Changes to an antibody Fv against a beta-lactamase

Target, a Chitinophagaceae beta-lactamase (possibly one domain): MEDDKAFEKGLNNTTTAYDLMLLFEKIAQGKAVNATASQAMIKILLDQHFNDVIPAHLPPDVKVAHKTGEISGVRHDAGIVFLPDGRKYVLVLLSKQLPDVKAGIQAMANVSALIYRHMQAK

Starting Fv, with VH and VL each numbered sequentially: VH: QVQLVQSGAEVKKPGSSVKVSCKASGGNFSTLATSWVRQAPGQGLEWMGGIYSLYGYENYAQKFQGRVTITADESSAYMELSSLRSEDTAVYYCATGDPGIGGYVFVYWGQGTLVTVSS VL: DIQMTQSPSTLSASVGDRVTITCRASQNIYFMLAWYQQKPGKAPNLLIYKADTLHTGVPSRFSGSGSGTEFTLTISSLQPDDLATYYCQQSFSGYTFGQGTKVEVK

Computed backbone of the complex, before any changes:
């Protein structure tokens, strides 16, 4: 029997965030496996059904290639945001110890919106 | 269902400006992205730009950058095109998406506004 | 800007024919492509979005396919009501229409 409580430790969260950032950076650069594979990954990541974090408070036509997830109360969304002018950026949002999961999701969506407005203004 | 009603036809001299309005009804206009698309006589469709007023966001096609200004208030969007030339003679449409589909496509269209630029 | 190239520019077909219109993007737009129908004197109508998803109320004889840079609109059996001009439109970066394909009676 596996002990799922081991995955609640903060060490996994730190490693997961760094690994997610590196992965999405490679995908964005066309370097995850190869350029063809990276484009196929972006295609899948652009068509997600769970859009309540990174995309939730962005303009509706902003393209976000992302994947949400949860491990032992740690909510995350990791992705690539495509700016209208052709620039793009990688964003990884994590939260842990979510006594109010809905409030945590909303906070991450608000952080994403703030980052987007900063990036758009540059 | 969203309905878009545009201002009437205009005749303009070269070098002047035109401002076309687009009034929305039957939906939450402030949450809709509104785009402007033009069509010269016998020609294809050309996206000019759009506004997402709820998000404080505007985007313009490169061809019209510097000549077009798109604004909005609570129930209407406006497109102003400056330094008019005869090539700007066209029907100008406003268009929006549908909340269920997103802002990627133009689901609702205004009736069009003919702008004629002649000397 | 992303350029969208349609072919053919004009297509002559008989009622009942299978009609195929192609659209090529100058760069990868993934699935971010829509098809519109326009009749003379009228605003365009949405047919297909996300390359292959039929808009509500559009007849099932219309279908879309493709991804990346190559896309196709197919009318399986042309009807008189389908005589119109058809446009593709990318929405990955800004919005760009193809130049249109006029479908005429042979």

All structures and binding effects here are computed predictions, not measurements.

1. Q: In the starting parent, VH Y52 (CDR-H2) lies against target P60 and D61, hydrogen-bonding to D61, while VH Y57 rests on P59 and Q120. Does Y52R+Y57M leave predicted binding better or worse?

A: Neither; it looks about equal, so the parent stays. The Fv shifts, R52 hydrogen-bonds to the backbone of target P55, L58 and P60, and M57 meets P59, Y116 and R117. VH Y55 loses its contacts, so gains and losses may cancel.

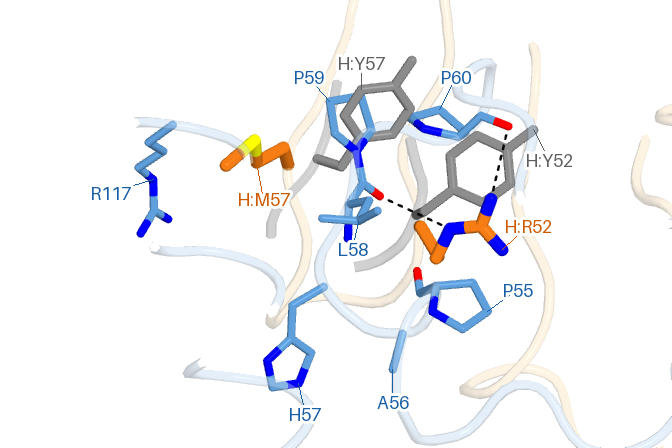
VH Y52R+Y57M beside target P55 to P60 and R117, with old side chains gray, new ones orange and target residues blue. Here and below, any dashes link polar atoms that lie close in one sampled model; some don't hold up in repeat predictions, and the text doesn't count them.

2. Q: Is predicted binding enhanced by VH Y57S, which replaces the ring on target P59 and Q120?

A: No, diminished. No reliable pose emerges. Serine is probably too small to cover this patch.

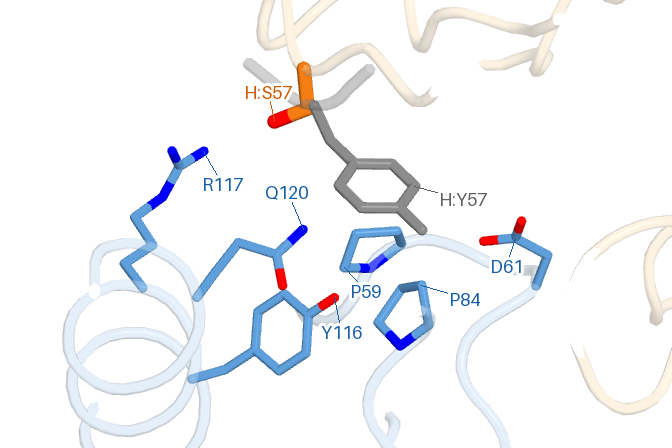
VH Y57S laid onto the parent's pose, near target P59, Y116, R117 and Q120.

3. Q: In CDR-L1, VL N28 grazes target Q39, and VL F31 lies on L46 and D47. Is N28D+F31I expected to make a weaker binder?

A: Yes, a weaker one, with no dependable placement on the target. The lost ring or the added negative charge could be responsible.

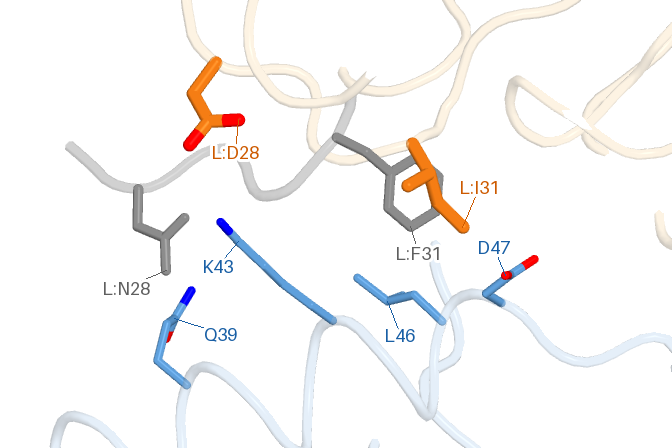
VL N28D+F31I with target Q39, K43, L46 and D47.

4. Q: VL F92 (CDR-L3) sits against target F82. Does F92V affect modelled binding?

A: It seems to: binding weakens, and the pose becomes uncertain. Valine may be too short to replace the contact between rings.

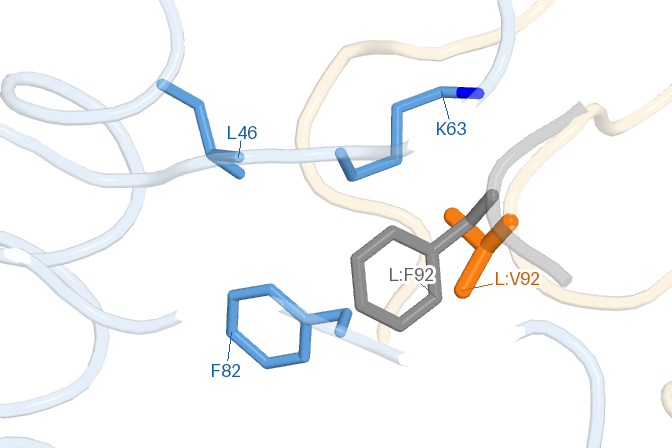
VL F92V laid onto the parent's pose, near target L46, K63 and F82.

5. Q: VL F92Y adds a hydroxyl to that same ring against target F82. Does this variant show enhanced predicted affinity over the parent?

A: No, diminished. Again no convincing pose is found. The site may lack room or a hydrogen-bond partner for the hydroxyl.

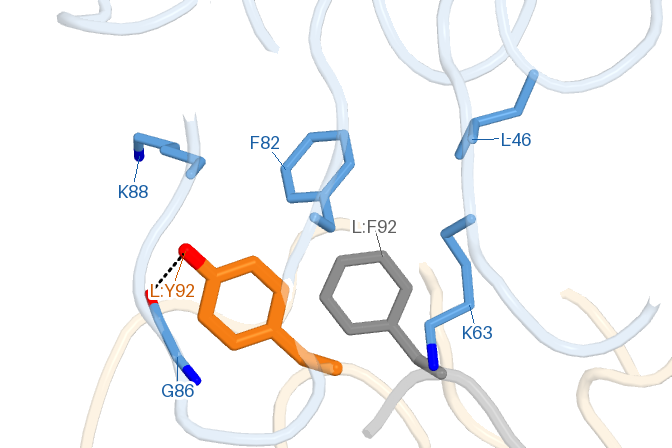
VL F92Y with target L46, K63 and F82.

6. Q: In CDR-L3, the backbone of VL S91 hydrogen-bonds to target K63, and VL S93 bonds to the backbone of P84. Does S91D+S93I leave computed binding better or worse?

A: Far better, and this variant becomes the parent. D91 keeps the backbone bond, I93 settles against target P84 and G86, and VL F92 adds contact with K63, although VL Y95 loses its hydrogen bond to D61. Negative charge near the lysine and nonpolar contact with the proline may both help, but neither change is tested alone.

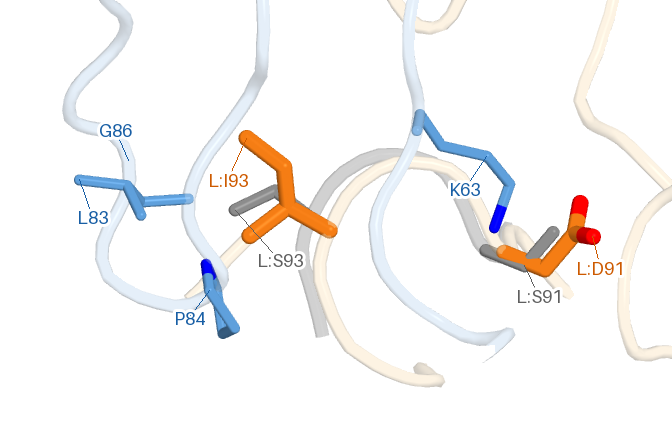
VL S91D+S93I with target K63, L83, P84 and G86.

7. Q: VL I93 now touches target P84 and G86. Is predicted binding enhanced by I93Y?

A: No, diminished. Tyrosine keeps only P84, and the Fv shifts. VL D52 gains a salt bridge to target K43, but VL Y30 leaves Q39 and K43. The ring may be too bulky here.

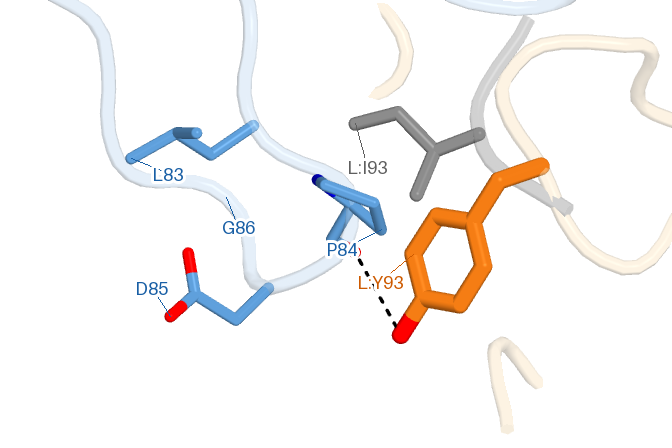
VL I93Y with target L83, P84, D85 and G86.

8. Q: In this parent, VL F92 contacts target L46, K63 and F82. Is F92Y expected to make a weaker binder here?

A: Yes, a much weaker one, lacking a trustworthy pose. The largely nonpolar surroundings apparently still disfavor a hydroxyl.

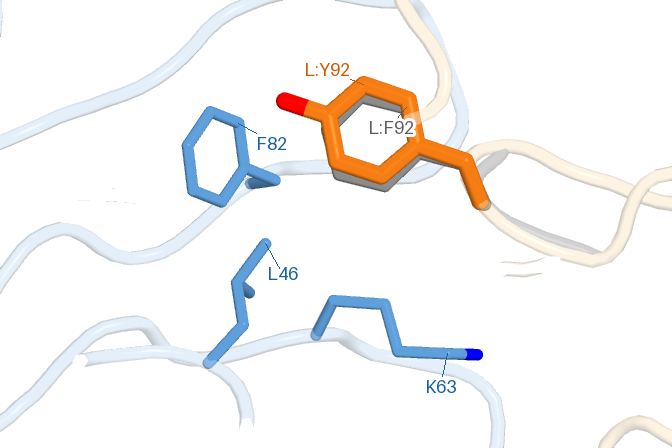
VL F92Y laid onto the parent's pose, near target L46, K63 and F82.

9. Q: VL Y95 (CDR-L3) leans on target D61. Does Y95N affect modelled binding?

A: It seems to: binding weakens. N95 makes no lasting target contact, probably for lack of reach. A new hydrogen bond from VH N59 to D61 and a salt bridge from VL D91 to K63 do not compensate.

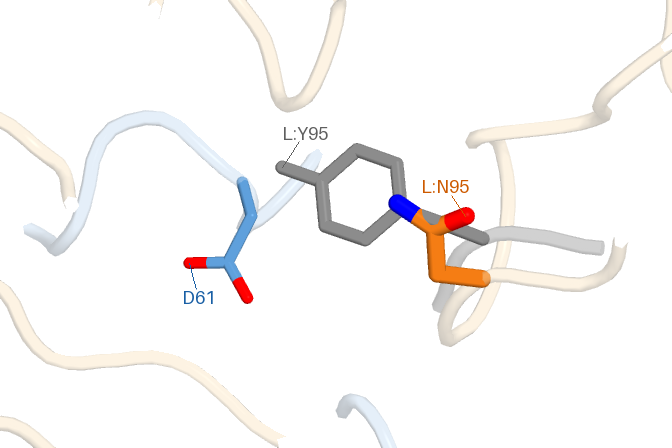
VL Y95N with target D61.

10. Q: VH Y104 (CDR-H3) rests on target P60 in this parent. Does the Y104F variant show enhanced predicted affinity?

A: No, diminished. The ring contacts target K63 instead. The hydroxyl may help position it, but the contacts do not explain the loss.

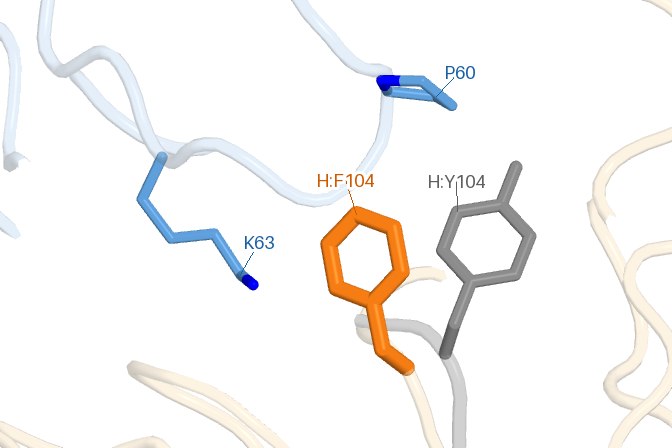
VH Y104F with target P60 and K63.

11. Q: VH I101 (CDR-H3) has no consistent contact with the target. Does I101P leave computed binding better or worse?

A: Better, and the change is carried forward. P101 only brushes target N51, but elsewhere VH A33 gains P60, VH Y52 gains L58 and VL S67 hydrogen-bonds to K43, while VH Y55 leaves H57. Proline restricts backbone motion, so it may act indirectly by steadying the loop.

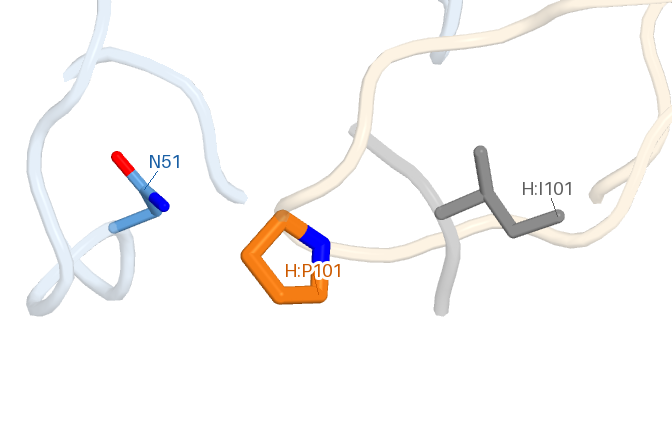
VH I101P with target N51.

12. Q: VH Y57 now spans target P59, Y116, R117 and Q120. Is predicted binding enhanced by Y57G?

A: No, greatly diminished. Glycine holds none of these contacts, and the bond from VL S67 to target K43 disappears. As with serine, the likely problem is too little side chain to cover the patch between loop and helix.

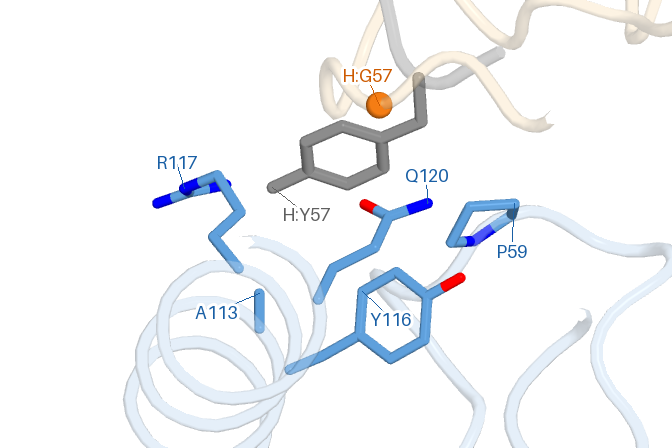
VH Y57G with target P59, A113, Y116, R117 and Q120.

13. Q: VL Y30 (CDR-L1) lies along a target helix, touching Q39, I42, K43 and L46. Is Y30M expected to make a weaker binder?

A: Yes, a far weaker one. Methionine retains only Q39, and among other rearrangements VL F31 loses target D47. A slim, flexible chain probably cannot cover the helix as a broad ring does.

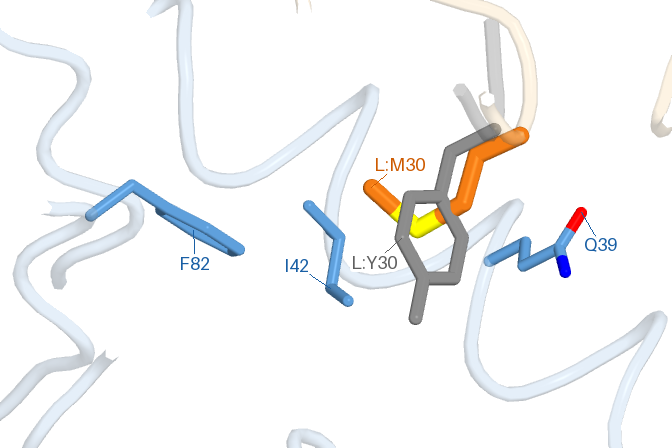
VL Y30M with target Q39, I42 and F82.

14. Q: In the current parent, VL F92 contacts target K63 and F82, and VL I93 contacts P84. Does F92Y+I93M affect modelled binding?

A: It seems to: binding weakens sharply. Y92 loses F82 and only skims K63, while M93 trades P84 for D85 and G86. VL Y95 also leaves target D61. The earlier F92Y variants make tyrosine a likely contributor; methionine's share is unknown.

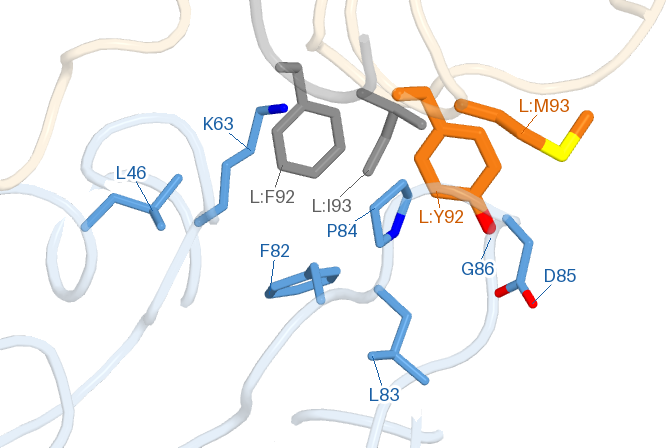
VL F92Y+I93M with target K63, F82, P84, D85 and G86.

The best design overall is variant 11, which combines VL S91D+S93I with VH I101P. It has a confidently modelled interface and is predicted to bind far better than the starting Fv.

Final sequence: VH: QVQLVQSGAEVKKPGSSVKVSCKASGGNFSTLATSWVRQAPGQGLEWMGGIYSLYGYENYAQKFQGRVTITADESSAYMELSSLRSEDTAVYYCATGDPGPGGYVFVYWGQGTLVTVSS VL: DIQMTQSPSTLSASVGDRVTITCRASQNIYFMLAWYQQKPGKAPNLLIYKADTLHTGVPSRFSGSGSGTEFTLTISSLQPDDLATYYCQQDFIGYTFGQGTKVEVK

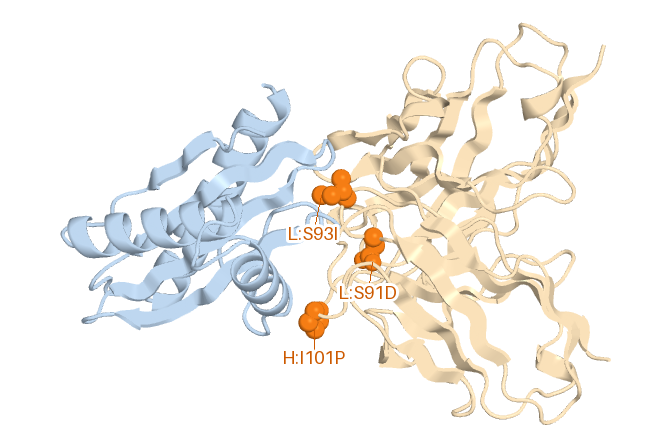
The whole final complex, with the target pale blue, the binder pale orange and side chains that differ from the start as orange spheres.

Against this target, the predictions favor broad side chains at three anchors: tyrosine at VL 30 along the Q39 to L46 helix, phenylalanine at VL 92 against F82 and K63, and tyrosine at VH 57 across P59, Y116, R117 and Q120. Methionine at VH 57 holds level, though it is tried only with VH Y52R. Tyrosines at VL 95 and VH 104 are preferred around target P60 and D61.

The models also favor proline at VH 101, and aspartate at VL 91 paired with isoleucine at VL 93. In the final design, D91 forms a salt bridge with target K63 and I93 rests on P84. They argue against tiny residues at VH 57, methionine at VL 30, tyrosine at VL 93, the VL N28D+F31I pair, and either shrinking VL F92 or giving it a hydroxyl.